Mutations of a minibinder against a BFN domain-containing protein

The target was a BFN domain-containing protein from Sulfolobaceae, possibly a single domain of it.

Target sequence: MSQDNSEELIKVEKVEAFFYPIHGIPTMVLYLEDGREFKMFQIPPEIVIALNRLQEKRDYEELLRGDKRENIYDVLAFSSEIKDQLSKIINRVIINDVNEEYGVYIATVEFKFDGVIIEKQLIPSHAVFLAIVSNRPIYVKKNLVDEQEKQERKSGEDV

Starting minibinder sequence: QYFSVKDLLKIMKRTFKKLKKEYKLDDKEAEVLKFVLKFVLAIIPSDDSPEQPIVVGPDGKRYPLPKAESDVIDELDKLLNQ

A model of the two together, with the target as the first chain:
């Protein structure tokens, strides 16, 4: 394990998306290689639907009751020709920053072109979905995980 | 200091040729790769975006990418079809 520094990355091993039980808040959970979780709330509901359809989750198929209408994320997820070529130019996705004024996370997508990398900032749930459909790795900066964990403890203590 | 857009287009053309050869792409697959390359170029933000994309060159150094001219997609298309 590397020392605690702001540039250390933790690889994502598994991604789940769901509607949180009480209010149906569309949520994405990243399961990290160090055993921790990184959570993002209020993601596009269409990503929850498309990801669960892609992962063949039985519960979501039954909930949709055979609704065959695809959203734009479904179109990307099930366009095998586009995914095949996209996987050749996407390097990785990193959730690497936070806009503290608005409390929103920022992700970077790396596009690779023969020894050159172009970095583009995206909304994290969009970037994660892009990585999944392109079969490319996803990382989160350790300090973001540490800070989210700390904030969760403080919320429990304030009650 | 900015990364040259003309250099980027040349690198994207070189990437296309290299991937086409490496993966032995047929005509349909090659057209899809051209589309994907043009799409990626089109989503790179202009100077009007608050977040400029960063290019990491072969030297490992980080450069901002300047505002794309309105015709860069057409220019890439011409290069890919030479």
């Amino acid at each position: 394990m590397s020392q605690d520094n702001s540039e250390e990355l933790i690889k994502v091993e598994k991604v789940e998306a769901f509607f949180y039980p009480i209010h149906g808040i569309p949520t994405m959970v990243l399961y990290l290689e160090d055993g921790r979780e990184f959570k993002m709330f209020q993601i596009p509901p269409e990503i929850v639907i498309a990801l669960n359809r892609l992962q063949e989750k039985r519960d979501y198929e039954e909930l949709l009751r055979g609704d065959k209408r695809e959203n734009i994320y479904d179109v990307l997820a099930f366009s095998s020709e586009i995914k095949d070529q996209l996987s050749k130019i996407i390097n990785r996705v990193i959730i690497n920053d936070v806009n503290e004024e608005y409390g929103v996370y920022i992700a970077t997508v790396e596009f690779k072109f023969d020894g050159v990398i172009i970095e583009k900032q995206l909304i994290p749930s969009h970037a994660v979905f892009l990585a999944i459909v392109s079969n490319r790795p996803i990382y989160v900066k350790k300090n973001l995980v540490d800070e989210q964990e700390k904030q969760e403890r403080k919320s429990g203590e304030d009650v | 200091q900015y990364f040259s857009v003309k250099d980027l287009l040349k690198i994207m053309k070189r990437t296309f040729k290299k991937l086409k050869k490496e993966y032995k792409l047929d005509d349909k697959e090659a057209e899809v790769l051209k589309f994907v390359l043009k799409f990626v170029l089109a989503i790179i933000p202009s100077d009007d975006s608050p977040e400029q994309p960063i290019v990491v060159g072969p030297d490992g150094k980080r450069y901002p990418l300047p505002k794309a001219e309105s015709d860069v997609i057409d220019e890439l298309d011409k290069l890919l079809n030479q």

All structures and outcomes below were computed from predicted complexes, and none was measured.

The first mutant, L33R, showed a large loss of predicted affinity against the starting design, which served as the reference, meaning the best design so far. Binder L33, in helix 2, had packed against target Q85, and with arginine there the binder could not be placed reliably. A long, charged side chain probably fitted poorly where leucine had lain against the target helix.

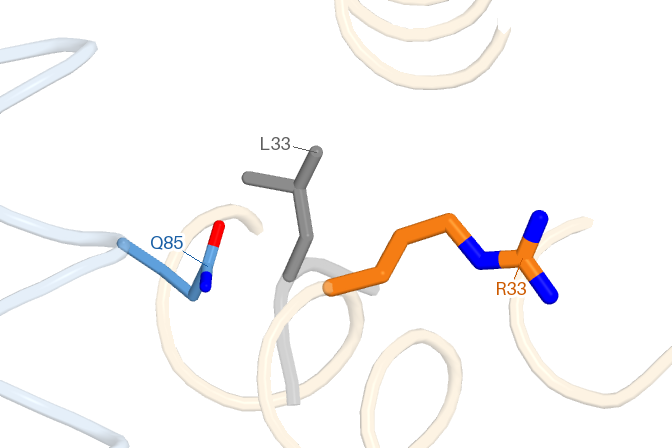
L33R overlaid on the reference pose beside target Q85, with the old side chain in gray, the new one in orange and the target in blue. The close-ups each come from a single predicted structure, whose polar contacts are dashed; the description keeps to bonds found in a majority of the models.

When L8N was modeled, the complex was strongly destabilized. L8, in binder helix 1, had rested on target I118, and the mutant had no dependable pose. The polar amide of asparagine was presumably a poor partner for that hydrophobic strand residue.

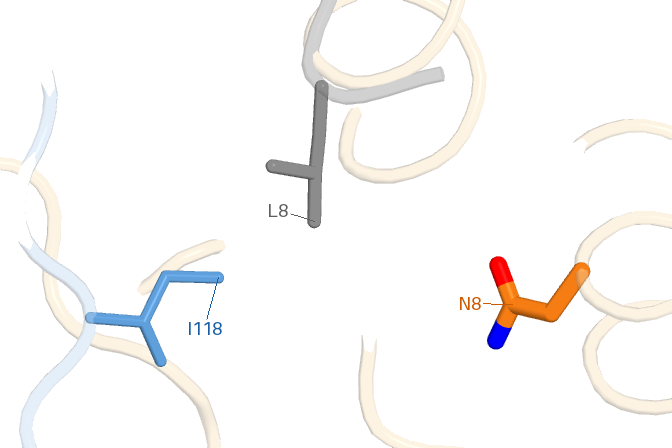
L8N overlaid on the reference pose, with target I118.

For L25H, E29Q and I43D together, the predicted outcome was a large loss of affinity. Binder L25 and E29 had only grazed target Q85, while binder I43 had made a backbone hydrogen bond to target K120. No reliable complex emerged. Replacing a hydrophobic interface residue with aspartate was a plausible cause, but these mutations were not separated.

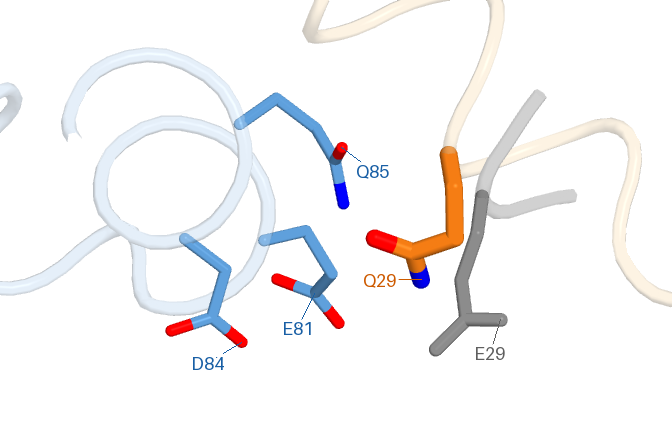
E29Q overlaid on the reference pose, with target E81, D84 and Q85.

The combination of R14D, V32L and I54R was judged likely to be very detrimental to binding. Binder R14 had formed a salt bridge with target D114, whereas aspartate, carrying the same charge as that partner, held no steady contact. Binder L32 still packed against target E81, I82 and Q85, and binder R54 kept the backbone hydrogen bond to target E119, but binder V36 lost target L86. Either the charge reversal or the extra bulk in helix 2 could have contributed.

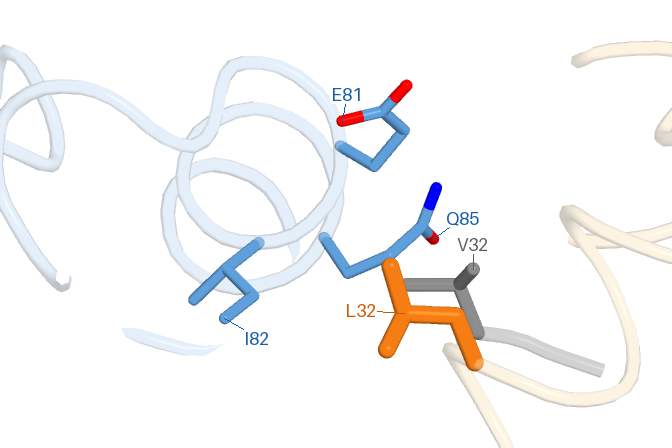
V32L with target E81, I82 and Q85.

V40A left predicted affinity about level, and the reference was kept. In binder helix 2, valine had contacted target I89 and F111, while alanine reached only F111. Binder V36 gained target I82 and binder I44 gained target F111, so neighboring hydrophobic residues may have made up for the smaller side chain.

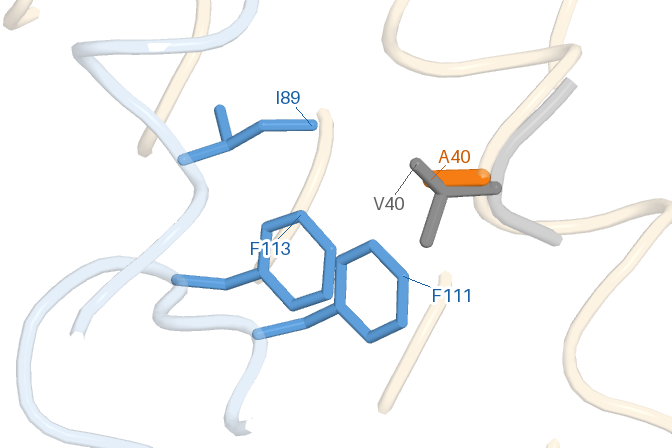
V40A with target I89, F111 and F113.

Modeling L25I gave a much less stable complex. This binder loop residue had only brushed target Q85, yet the mutant had no trustworthy pose. So slight a contact did not explain the result.

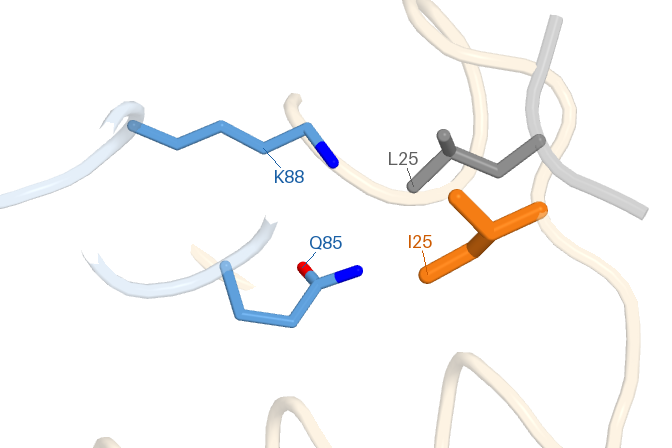
L25I with target Q85 and K88.

For P58E, the prediction was a gain of affinity, and this mutant became the reference. The binder's loop proline had rested on target V116. Glutamate instead packed against target G115 and formed a backbone-to-backbone hydrogen bond with it. Binder R14 also gained a hydrogen bond to the backbone of target D114, and binder I44 gained contacts with target F111 and K120, although binder I11 lost target F113. Glutamate made no salt bridge, so the benefit may have come from a freer backbone and small shifts across the interface.

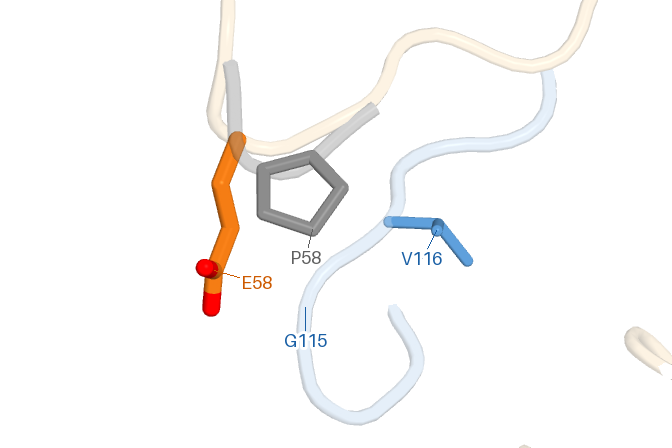
P58E with target G115 and V116.

Relative to the new reference, Y23Q, F35W and E58K together were expected to harm binding severely. Binder Y23 had lain against target K88, binder F35 had lightly touched target I82, and binder E58 had engaged target G115. The mutant could not be docked with confidence, leaving the effects of the lost ring, the larger ring and the reversed charge unresolved.

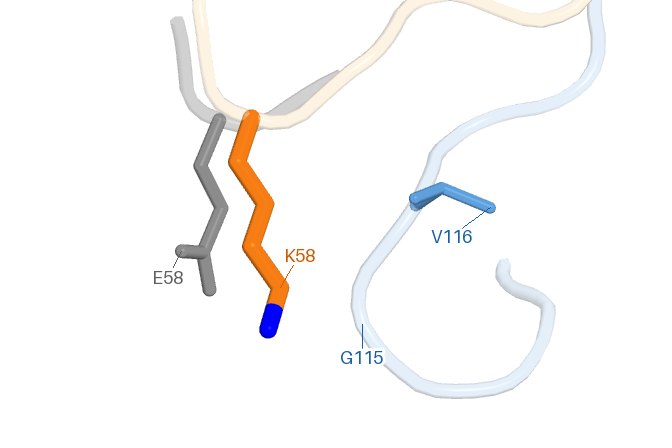
E58K with target G115 and V116.

V56A lowered predicted affinity. In binder strand 1, alanine kept the backbone hydrogen bond to target I117 but lost valine's packing against target E119. Valine's branched side chain favors a strand conformation, and it probably helped both to shape this segment and to cover the target strand beside it.

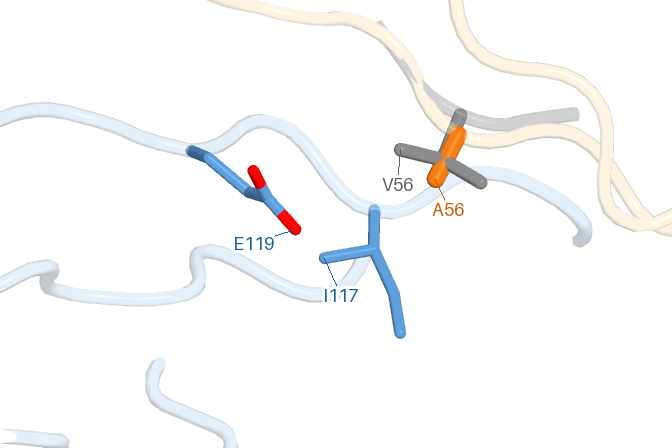
V56A with target I117 and E119.

With T15H, the modeled complex was greatly destabilized. Like threonine, histidine in binder helix 1 packed against target F113 and hydrogen bonded to the backbone of target D114, and it added a bond to the backbone of target K88. Binder I11 regained target F113. However, binder R14 lost its packing and backbone bond with target D114, binder I44 lost target F111, and binder E58 came close to the like charge of target D114. The bulkier ring seemed to disturb more than its extra bond repaid.

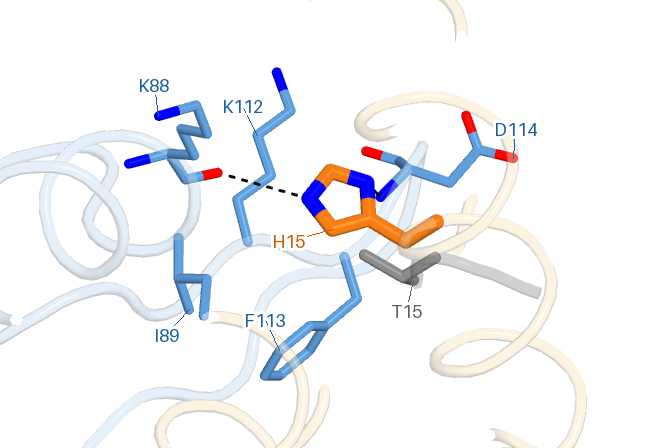
T15H with target K88, I89, K112, F113 and D114.

The predicted outcome of V32A was higher affinity, and it was carried forward alongside P58E. Binder V32 had contacted target E81, I82 and Q85, while alanine retained only E81. Elsewhere, binder L8 and I11 gained target F113 and binder F39 gained target L76, though binder L19 lost its packing against target K88. A smaller side chain may have let the helices settle better on the target's hydrophobic surface, consistent with the poor showing of the mutant containing V32L.

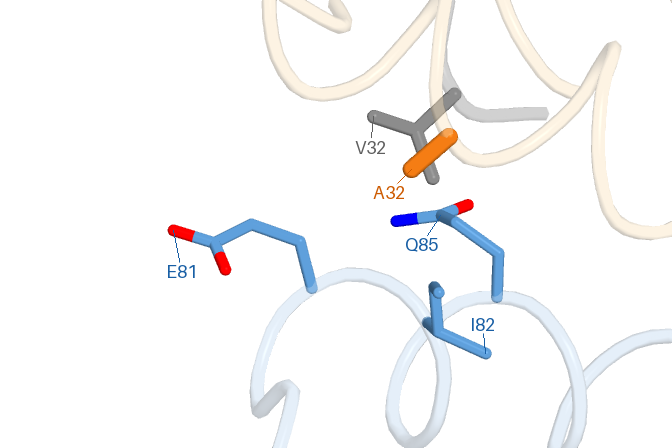
V32A with target E81, I82 and Q85.

P53K was predicted to be detrimental to binding. The binder's loop proline had packed against target K120, whereas lysine only skimmed target E119. Binder Q52 gained target Q121, but binder L8, V55 and V56 lost their packing against target F113, V116 and E119, respectively. Proline's rigidity may have helped position the adjoining strand, and a positive charge near target K120 may also have been unfavorable.

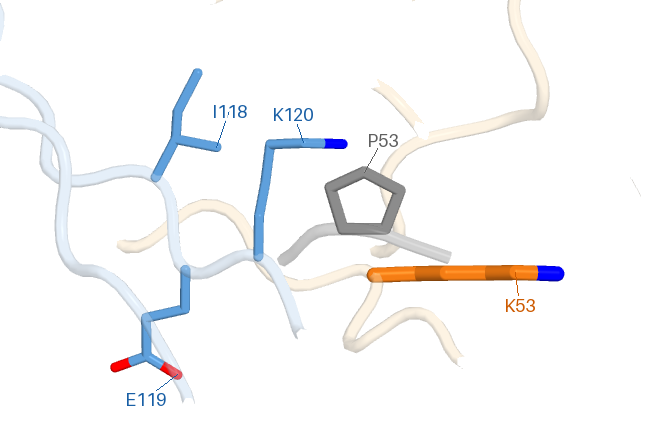
P53K with target I118, E119 and K120.

The mutant carrying K28L, F39A and V56M showed a large drop in predicted affinity. Binder position 28 lost its salt bridge with target E81, and position 39 lost its hydrophobic contacts with target L76 and L130. Binder M56 kept the backbone bond to target I117 but not the packing against target E119. Binder L37, I44 and E58 also lost contacts, while binder L19 regained target K88. Each mutation removed an interaction, so none could be blamed alone.

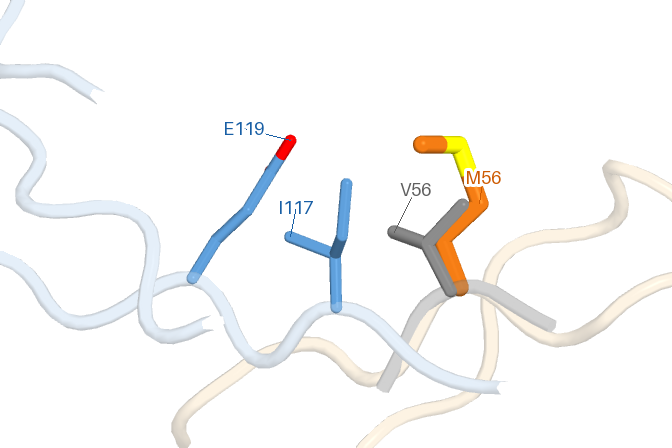
V56M with target I117 and E119.

When L19F, P45A and G57I were modeled together, the complex was stabilized, and all three joined the reference. Binder L19 had scarcely reached target K88 and I89, whereas phenylalanine packed against both. Binder position 45 had no steady contact before or after, and position 57 stayed in marginal contact with target G115 and V116. Binder R14 and V55 lost some packing. An aromatic ring covering the isoleucine and the hydrocarbon part of the lysine was a plausible explanation, but no mutant isolated it.

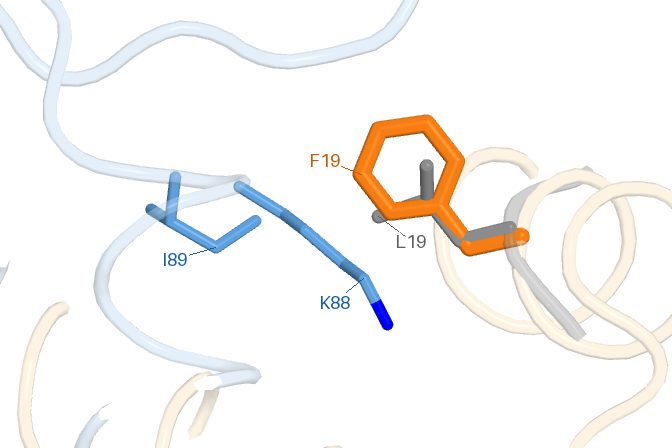
L19F with target K88 and I89.

For the reversion E58P, the prediction was essentially no change in affinity, and the reference kept glutamate. Both residues packed against target G115. With proline, binder A32 gained target I82, while binder R14 and T15 lost their polar contacts with target D114. The earlier backbone bond from binder E58 to target G115 was no longer evident in this reference, which may explain why glutamate's advantage had faded.

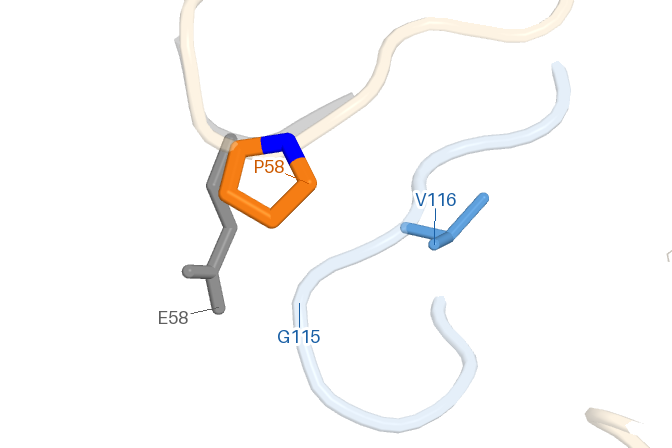
E58P with target G115 and V116.

Y23W was expected to weaken binding relative to the reference. Both rings packed against target K88, but contacts along the binder strand shifted. The backbone bond to target E119 passed from binder I54 to V55, and packing against target I118 passed from binder V55 to V56. Binder L8 also lost target F113. The larger ring may have displaced the binder enough to alter the strand pairing.

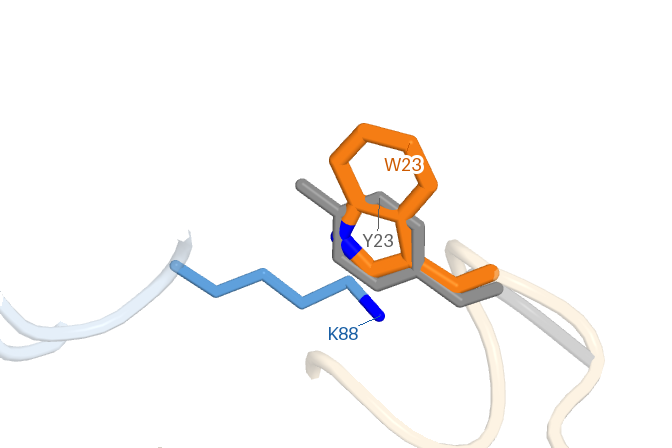
Y23W with target K88.

T15A reduced predicted affinity. Alanine lost the hydrogen bond to the backbone of target D114 and most of the contact with target F113, and binder V36 lost target I89. Together with T15H, this suggested that the site suited a side chain that was both compact and able to hydrogen bond.

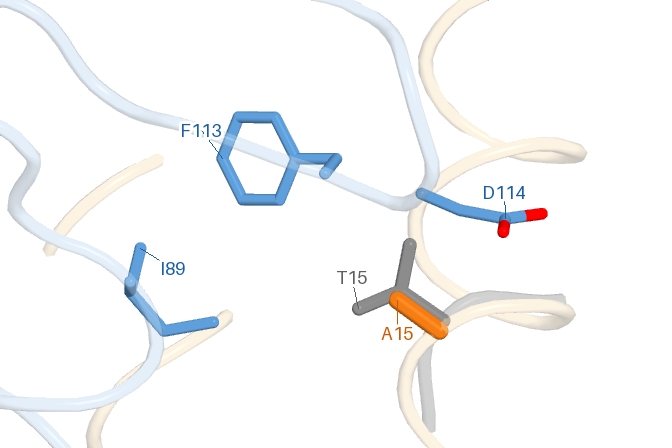
T15A with target I89, F113 and D114.

The best design overall carried L19F, V32A, P45A, G57I and P58E. It had a confidently modeled interface and was predicted to bind far better than the starting design.

Final sequence: QYFSVKDLLKIMKRTFKKFKKEYKLDDKEAEALKFVLKFVLAIIASDDSPEQPIVVIEDGKRYPLPKAESDVIDELDKLLNQ

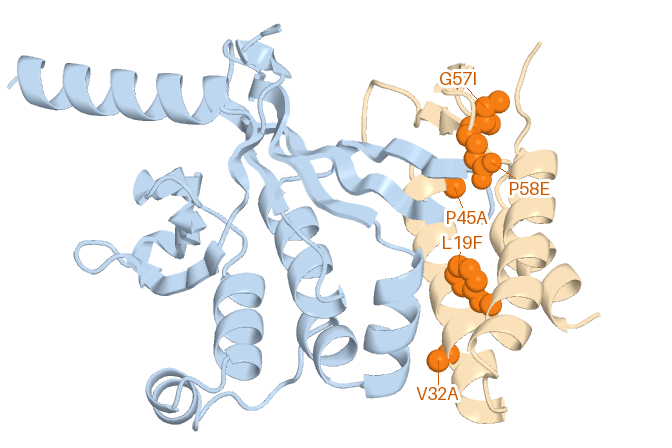
The whole final complex, with the target in pale blue, the binder in pale orange and side chains that differ from the start as orange spheres.

The predictions favored a binder that covered the target's hydrophobic surface with two helices. From binder helix 1, L8, I11 and M12 gathered around target F113, while the aromatic F19 and Y23 lay against target K88. From binder helix 2, L33, V36, L37 and V40 surrounded target I89, I43 and I44 met target F111, and F39 reached target L76 and L130. Size mattered by position: alanine was preferred at binder position 32 and tolerated at 40, threonine did best at 15, and tyrosine outperformed tryptophan at 23.

Around that core, the favored design paired the backbone of binder I54 and V56 with target E119 and I117, with valine preferred at binder position 56 and proline at 53. Positive binder side chains faced the target's acids, R14 and K18 at D114, K28 at E81 and R62 at E119, although none of these salt bridges was tested alone. The predictions argued against polar or charged replacements for binder L8 and L33, a bulky residue at binder position 15, and assuming that a conservative change such as L25I would be harmless.